Side-chain swaps in a minibinder against ribosomal protein uL13

The target is uL13, a protein of the large ribosomal subunit. Its binding site is mostly helical, with contributions from a strand and several loops, and it mixes arginines and lysines with nonpolar patches.

Target sequence: MEVVDAQDTILGRLATEVAKKSLKGEEFIILNAEKIVISGNKDVIFKRYLERRQRGCPIHGPFFPSKPDMIVKRAIRNMLPHKKDYGKAALKRIKVFSRVPEEYKDKKMVKIGKQADKLNCNFVFIYEISEYLGGIK

Starting binder, 89 residues: SLEKLKKKLEKFEDLLEDADEDFEKYIEEKKDDFKEAIKEINGGDIDEDELDKEYDKLKKKFKSGEGGIALANIIEKLEELIEEEEEKQ

Predicted structure:
Amino acid sequence: MEVVDAQDTILGRLATEVAKKSLKGEEFIILNAEKIVISGNKDVIFKRYLERRQRGCPIHGPFFPSKPDMIVKRAIRNMLPHKKDYGKAALKRIKVFSRVPEEYKDKKMVKIGKQADKLNCNFVFIYEISEYLGGIK
Amino acid sequence: SLEKLKKKLEKFEDLLEDADEDFEKYIEEKKDDFKEAIKEINGGDIDEDELDKEYDKLKKKFKSGEGGIALANIIEKLEELIEEEEEKQ
Repeated sequence: MEVVDAQDTILGRLATEVAKKSLKGEEFIILNAEKIVISGNKDVIFKRYLERRQRGCPIHGPFFPSKPDMIVKRAIRNMLPHKKDYGKAALKRIKVFSRVPEEYKDKKMVKIGKQADKLNCNFVFIYEISEYLGGIK
Repeated sequence: SLEKLKKKLEKFEDLLEDADEDFEKYIEEKKDDFKEAIKEINGGDIDEDELDKEYDKLKKKFKSGEGGIALANIIEKLEELIEEEEEKQ
């Protein structure tokens, strides 16, 4: 089991790394999900996520989540064959939390994926997207 | 060229961060970009029949639900090529 401090980690790179290893049986606890980043232009990213949110059907409401931990878990799910049994099992091995729950505060944390300090471009935090979508205050 | 590689990397990074639940449509929408990336990764010595075979293998991965992982692998390979070009001066 790996406890990951995801602060300042690029979402897509994190999601694919976690997905690859989870398919091989590895378990993950992803912390600080609200401080994960997406690289690119803020207005483009906000428009993109808003369009995903608005695709929901009137009967069931929006399919795309607005809370930070759920946004991140959706990104990981999208990297997995989640309709197949082994993809569903891989997704169950991954837990995502905003901030750091009390039970993980003293755990040794690792960094995986690509960090934002390696970027040459603008980025947006997941919490900014969540606020934009109305998922947090 | 280094500039061409960097521009292609940027496009694929944007796609990875932009991906919604339907990676399969991206493999078709961006077919030329994916075929160009396959060529660059193979050093430009891949013929059209072999290129089509490699693209079809990639398309199969997108259909199986592993499209995001496949895209990330392409991105990693392009990053390696860019590092190599930067070391040439």

All structures and binding effects described here come from computation, and none has been measured. Each mutant is built on and compared with the parent, meaning the best design so far. Swaps are always in the binder.

1. Binder G68, in helix 5, lightly brushes target T16 and M79. Is G to E at position 68 favourable or unfavourable for binding? It is predicted to be unfavourable. The mutant has no reliable bound arrangement, so its contacts are unknown. Glycine has no side chain, and there may be too little room here for a charged one.

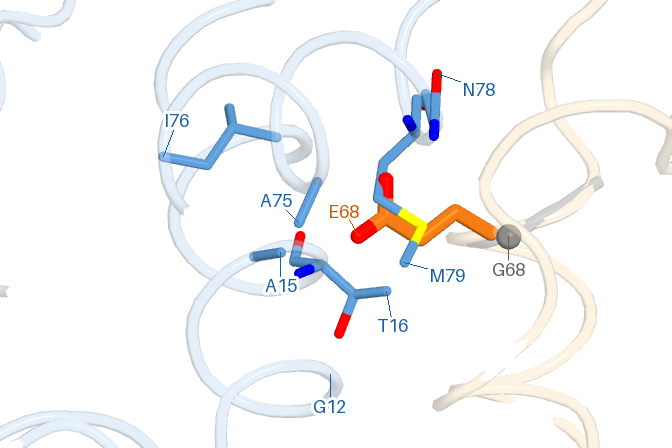
G to E at position 68, overlaid on the parent's pose, with the old residue gray, the new one orange and target residues including T16 and M79 blue. Here and below, any dashes link polar atoms that lie close in one sampled model; the discussion ignores those that don't recur across predictions.

2. Binder E13, in helix 1, forms salt bridges with target R13 and K114. Is E to W at position 13 likely to gain or lose affinity? The prediction is a loss. The mutant cannot be placed on the target with confidence. A plausible cause is that bulky, neutral tryptophan cannot pair with these positive charges as glutamate does.

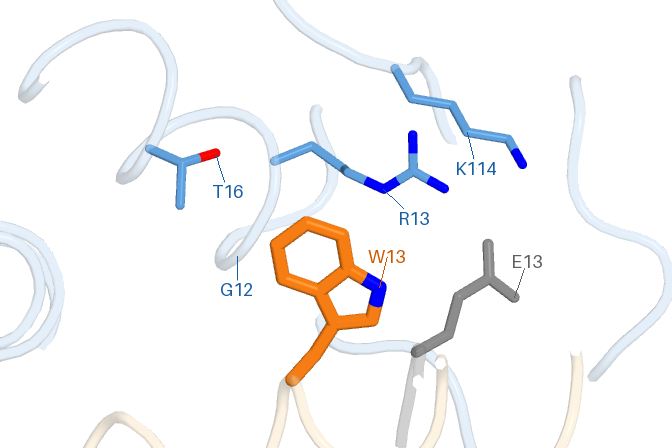
E to W at position 13, overlaid on the parent's pose, beside target R13 and K114.

3. Binder G65, in a loop, grazes target N78, M79, L80 and P81. How would you describe the impact of G to D at position 65? The expected impact is negative, and no dependable pose emerges. Aspartate may put a charge against a largely nonpolar stretch, or the loop may need a backbone shape that glycine adopts more easily.

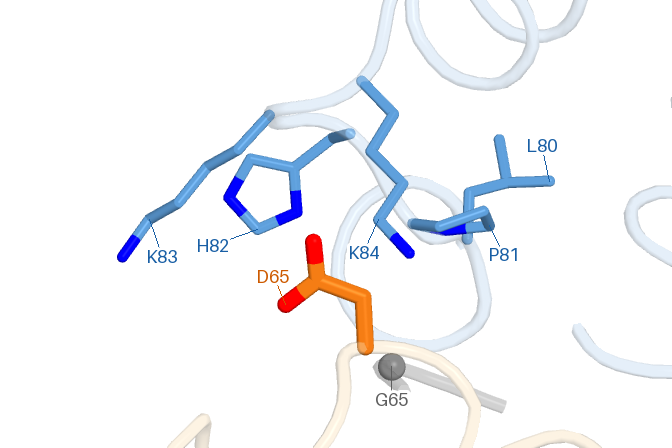
G to D at position 65, with target L80, P81, H82, K83 and K84.

4. Binder I69, in helix 5, rests against target A19 and K20. How would binding shift with I to V at position 69? It is predicted to weaken, and the binder's placement becomes uncertain. Valine keeps the branched shape but is one carbon smaller, so it may fall short of the surface that isoleucine reaches.

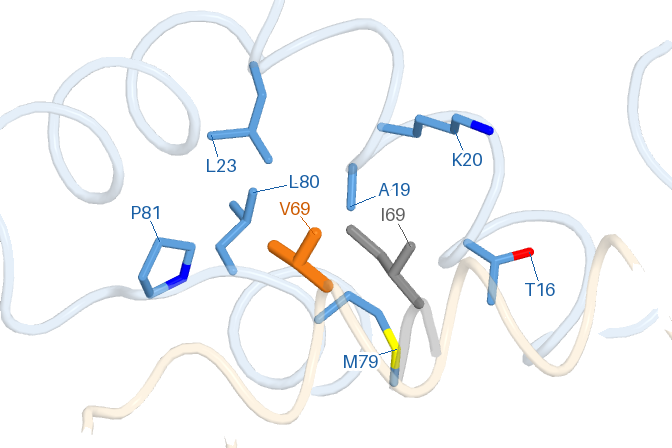
I to V at position 69, with target T16, A19, K20 and L23.

5. Binder E79, in helix 5, makes a salt bridge with target R13. What consequence does E to Q at position 79 have? Computed binding becomes weaker, with no trustworthy complex to inspect. Glutamine is about the size of glutamate but neutral, which suggests that the negative charge matters here.

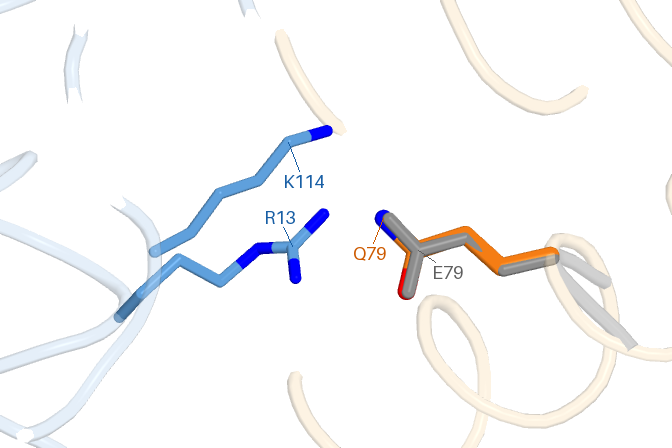
E to Q at position 79, overlaid on the parent's pose, near target R13 and K114.

6. Binder E17, in helix 1, hydrogen-bonds to the backbone of target G12 and lies against target I38. Is E to N at position 17 favourable or unfavourable? It is predicted to be favourable, and this mutant becomes the parent. N17 stays against target I38 and hydrogen-bonds to target S39 in place of G12. The shorter, neutral amide can both donate and accept hydrogen bonds, which probably suits this spot beside the target's strand.

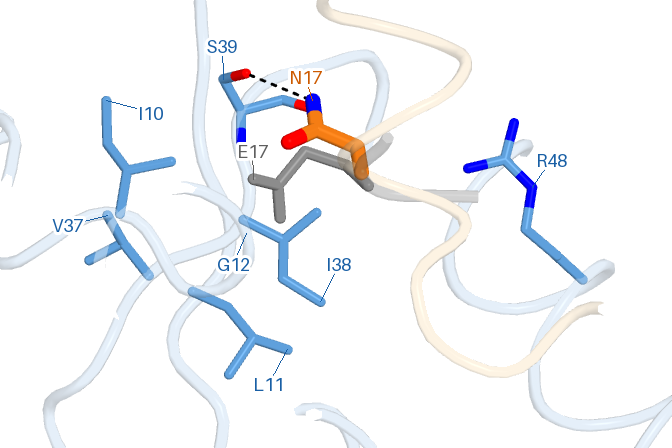
E to N at position 17, with target G12, I38 and S39.

7. Binder K8, in helix 1, has no lasting contact with the target. Is K to L at position 8 likely to gain or lose affinity? A gain is predicted, and the swap is carried forward. L8 has no lasting contact either. Elsewhere, binder N17 gains a hydrogen bond to the backbone of target G12, binder D20 pairs with target R55, and binder K25 comes near that same positive charge. Any benefit seems indirect, perhaps through leucine steadying helix 1.

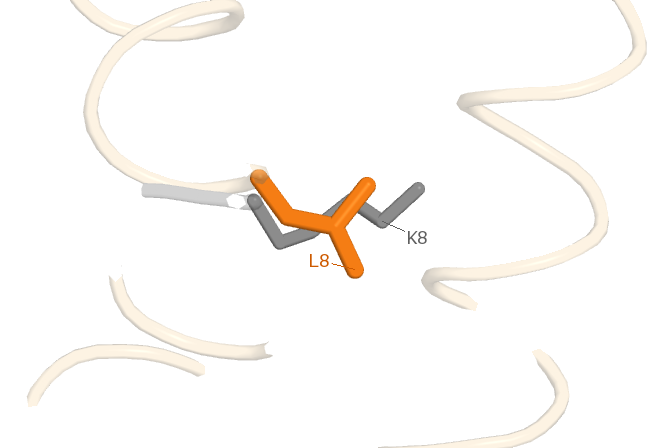
K to L at position 8, with no target residue near enough to be drawn.

8. Binder N17 contacts target G12, I38 and S39, while binder E21, in a loop, forms salt bridges with target R74 and R77. How would you describe the impact of N to V at position 17 together with E to L at position 21? The predicted impact is strongly negative, and no convincing pose is found. Both swaps remove polar groups that bond to the target, and this pair alone cannot show which is responsible.

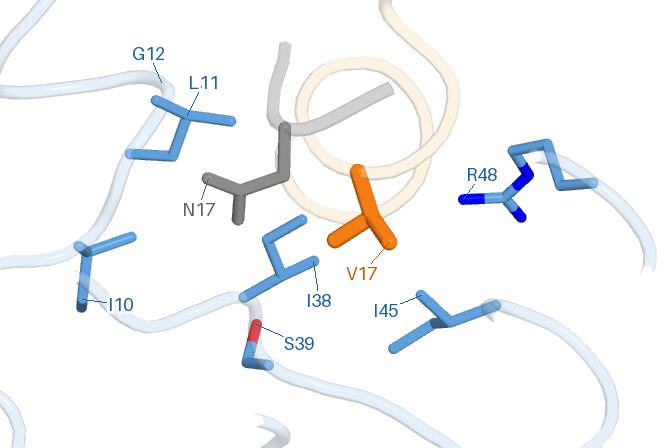
N to V at position 17, overlaid on the parent's pose, among target G12, I38 and S39.

9. Binder A72, in helix 5, sits against target T16. How would binding shift with A to Y at position 72? It is expected to weaken sharply. The mutant settles into no clear position on the target. Where a methyl group already reaches the opposing helix, a tyrosine ring probably forces the surfaces apart.

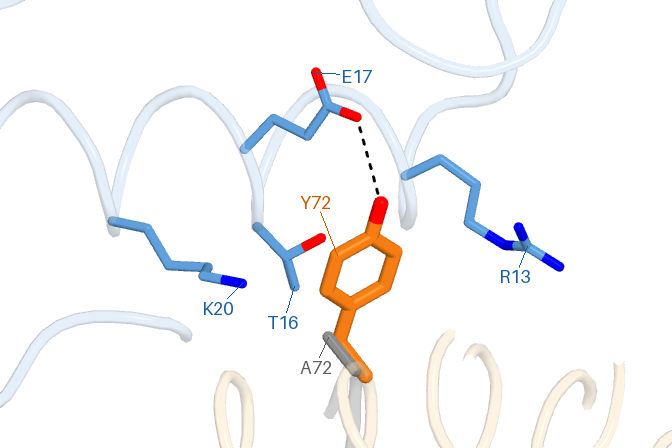
A to Y at position 72, with target R13, T16, E17 and K20.

10. Binder E21 pairs with target R74 and R77. What consequence does E to N at position 21 have? Predicted binding is about unchanged, so the parent stays. N21 gives up both salt bridges, and its backbone hydrogen-bonds to target N78. Binder D18 and A19 gain contacts with target Y49, while binder D14 and D18 lose theirs with target R48. The gains and losses may roughly cancel.

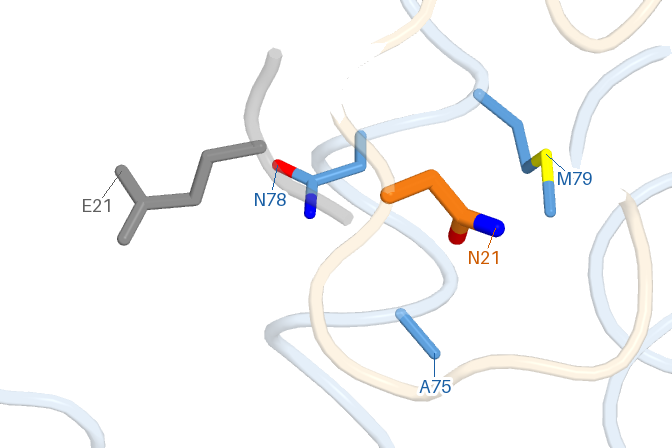
E to N at position 21, with the parent overlaid on the mutant's pose, near target A75, N78 and M79.

11. Binder N17 touches target I38 and hydrogen-bonds to target S39 and the backbone of target G12. Is N to G at position 17 favourable or unfavourable? It is predicted to be highly unfavourable, leaving the bound arrangement unresolved. Glycine removes the side chain that makes these contacts and may also loosen the end of helix 1.

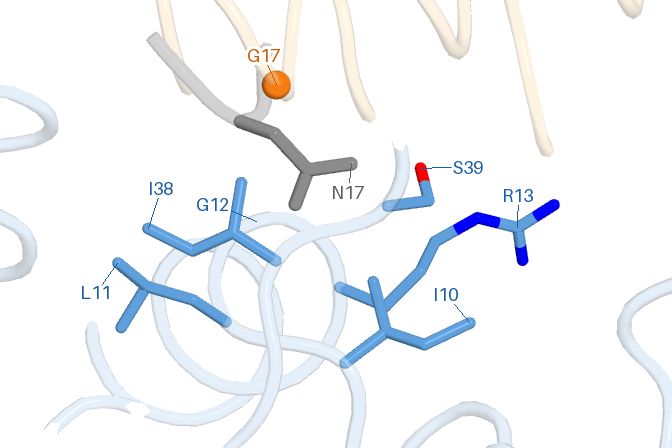
N to G at position 17, with target G12, R13, I38 and S39.

12. Binder E21 offers its negative charge to target R74 and R77. Is E to K at position 21 likely to gain or lose affinity? It is expected to lose affinity. K21 only skims target N78 and M79. Binder N17 and A19 gain contacts with target Y49, but binder D18 loses its salt bridge to target R48 and its backbone hydrogen bond to target R52. Since neutral asparagine is tolerated, the likely problem is a positive charge among arginines.

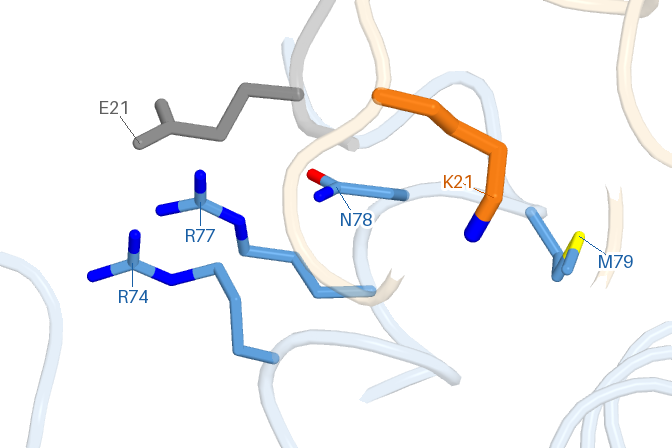
E to K at position 21, with target R74, R77, N78 and M79.

13. Binder N17 meets target G12, I38 and S39, and binder F23, in helix 2, lies on target N78 and M79. How would you describe the impact of N to V at position 17 plus F to I at position 23? The computed impact is severely negative, with no reliable pose. Valine's side chain cannot hydrogen-bond, and isoleucine lacks phenylalanine's broad ring. Both mutants containing V17 fare very poorly, which casts suspicion on it, but neither isolates its effect.

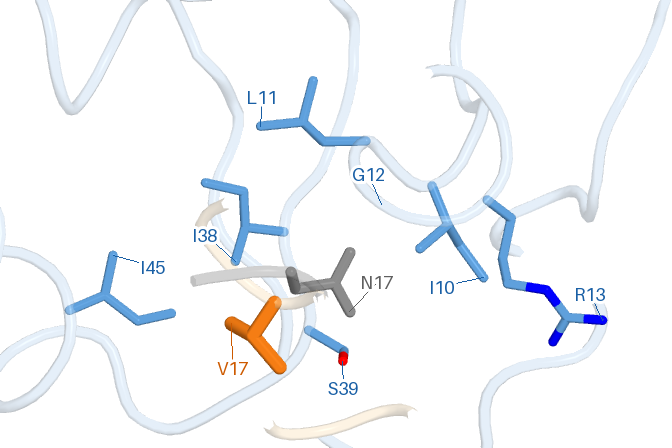
N to V at position 17, with target G12, I38, S39 and I45.

14. Binder L15, in helix 1, makes no persistent target contact, and binder E66, in helix 5, only just reaches target P81 and Y86. How would binding shift with L to K at position 15 and E to F at position 66? It is predicted to strengthen, and both swaps join the parent. F66 nestles against target L23, P81 and Y86, while K15 makes no persistent contact. Binder K25 also no longer sits close to target R55. An aromatic ring on a nonpolar patch is an appealing explanation, though the two swaps are not tested separately.

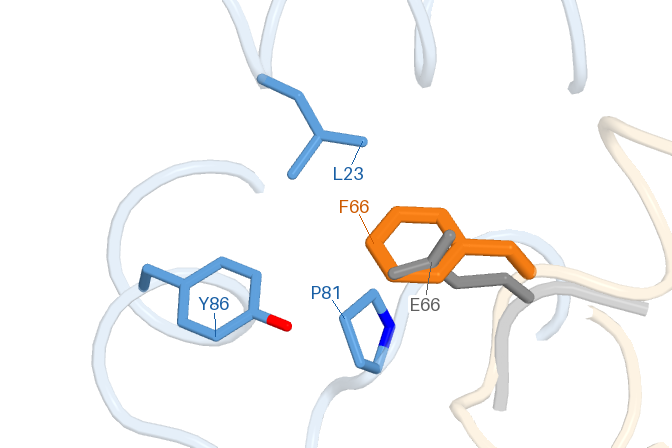
E to F at position 66, with target L23, P81 and Y86.

15. In this parent, binder E21 forms a salt bridge with target R77 and leans on target N78. What consequence does E to L at position 21 have on its own? Predicted binding becomes much stronger, and the swap is kept. The backbone of L21 hydrogen-bonds to target N78, and binder A19 moves its backbone hydrogen bond from target N78 to target Y49. Binder N73 loses its bond to target K20, and binder K15 and E76 approach like charges at target R48 and E17. Leucine may help seat the loop, but the contacts do not explain so large a gain, since asparagine makes the same bond to target N78 without benefit. The result also points to V17 as the trouble in mutant 8, although the parents differ.

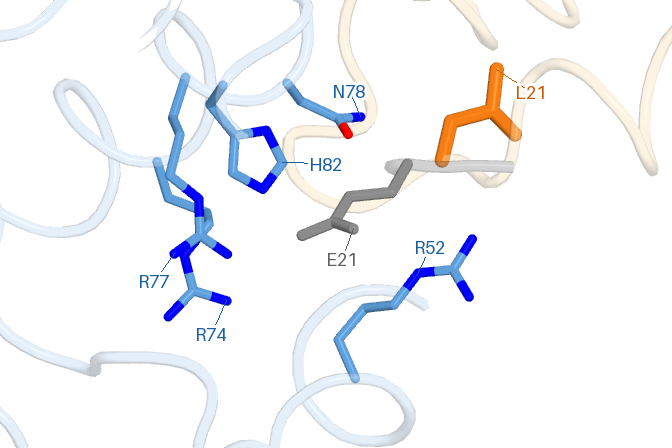
E to L at position 21, with target R74, R77 and N78.

16. In the loop, binder D18 lies along target R48 and pairs with target R52. Binder A19 touches target Y49, F64 and A75, with a backbone hydrogen bond to that tyrosine. Is D to E at position 18 with A to W at position 19 favourable or unfavourable? The pair is predicted to be unfavourable. E18 adds a salt bridge to target R48, and W19 also reaches target I38, I71, R74 and I129. However, binder positions 17 and 19 lose their backbone bonds to target Y49, and binder D20 loses its salt bridge to target R74. The extra bulk from either swap may displace the loop and cost more than the new contacts return.

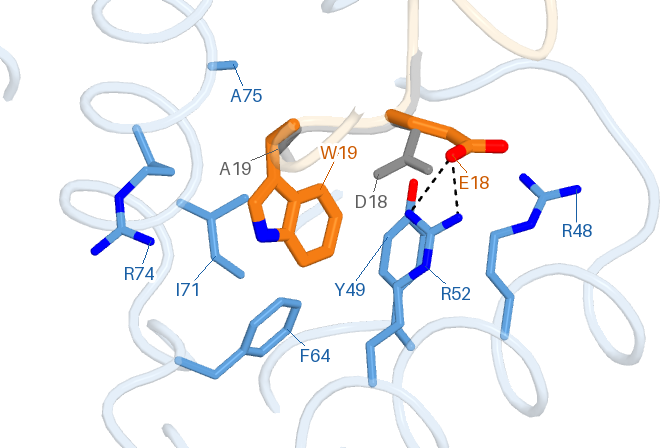
D to E at position 18 and A to W at position 19, with target R48, Y49, R52, F64 and R74.

17. Binder N73, in helix 5, now makes only glancing contact with target K20. Is N to E at position 73 likely to gain or lose affinity? Probably neither, as predicted affinity holds, and the parent is retained. E73 finds no steady partner, and binder D20 loses its salt bridge to target R74. The position seems peripheral, and a nearby lysine does not guarantee a salt bridge.

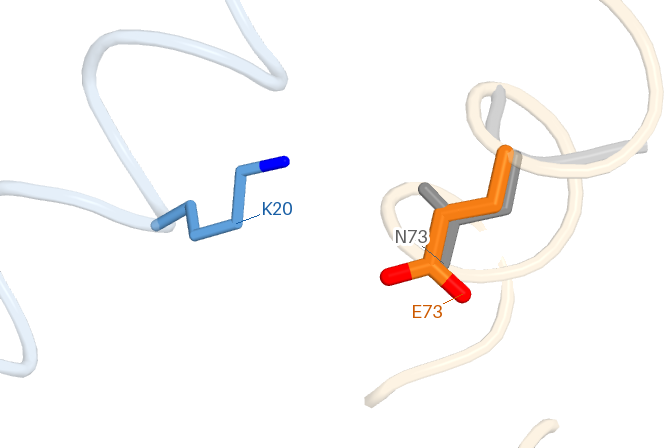
N to E at position 73, with target K20.

18. Binder L16, in helix 1, fits against target G12 and M79. How would you describe the impact of L to Y at position 16? The modelled impact is strongly negative. Y16 keeps those contacts, touches target R13 and hydrogen-bonds to target T16. Yet binder F23 loses contact with target M79, and binder F66 with target L23. The larger, more polar ring probably acts as a wedge that disturbs packing elsewhere.

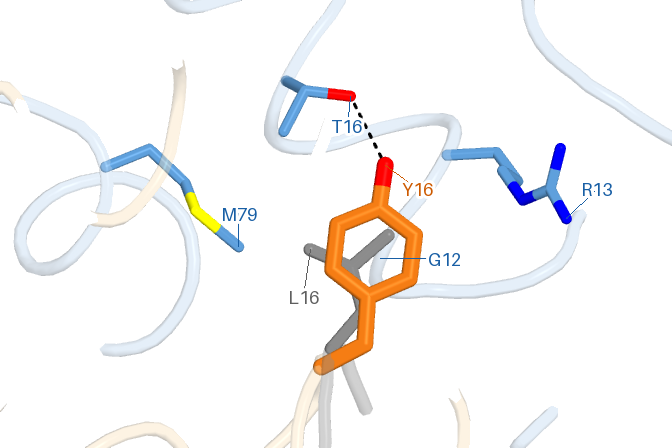
L to Y at position 16, with target G12, R13, T16 and M79.

The best design overall is mutant 15, which is predicted to bind far better than the start and has a confidently modelled interface. It carries K to L at position 8, L to K at position 15, E to N at position 17, E to L at position 21 and E to F at position 66.

Final binder: SLEKLKKLLEKFEDKLNDADLDFEKYIEEKKDDFKEAIKEINGGDIDEDELDKEYDKLKKKFKSGFGGIALANIIEKLEELIEEEEEKQ

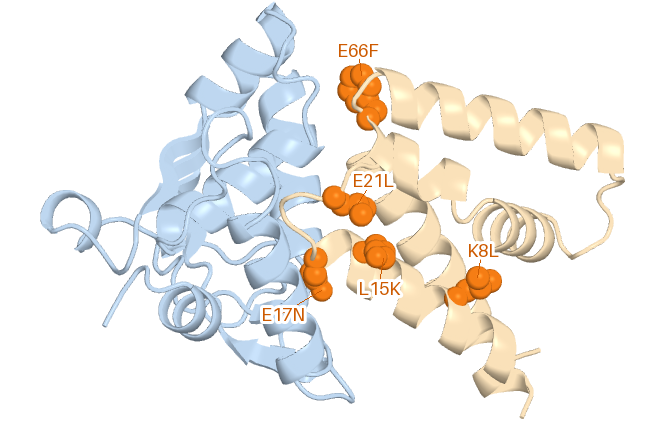
The whole final complex, with the target pale blue, the binder pale orange and the side chains that differ from the start as orange spheres.

Against this target, the predictions favor an interface carried mainly by binder helix 1, the following loop and helix 5. They favor acids at binder positions 13 and 79, facing the patch formed by target R13 and K114. Binder D14, D18 and D20 also pair with target arginines, though none is tested alone. At binder position 17, the preferred side chain is a short amide that can hydrogen-bond to target G12 and S39.

Nonpolar side chains supply much of the rest: binder L16 and F23 against target M79, binder I69 against target K20, and binder F66, introduced alongside K15, against target L23, P81 and Y86. Leucine is also favored at binder positions 8 and 21, for reasons the contacts leave unclear.

The predictions favor keeping binder positions 65, 68 and 72 small. They argue against removing the charge at binder position 13 or 79, losing the hydrogen-bonding side chain at 17, placing a positive charge at 21, shortening 69, or enlarging 16 or the pair at 18 and 19. At this site, a bigger side chain can touch more of the target and still lower predicted binding.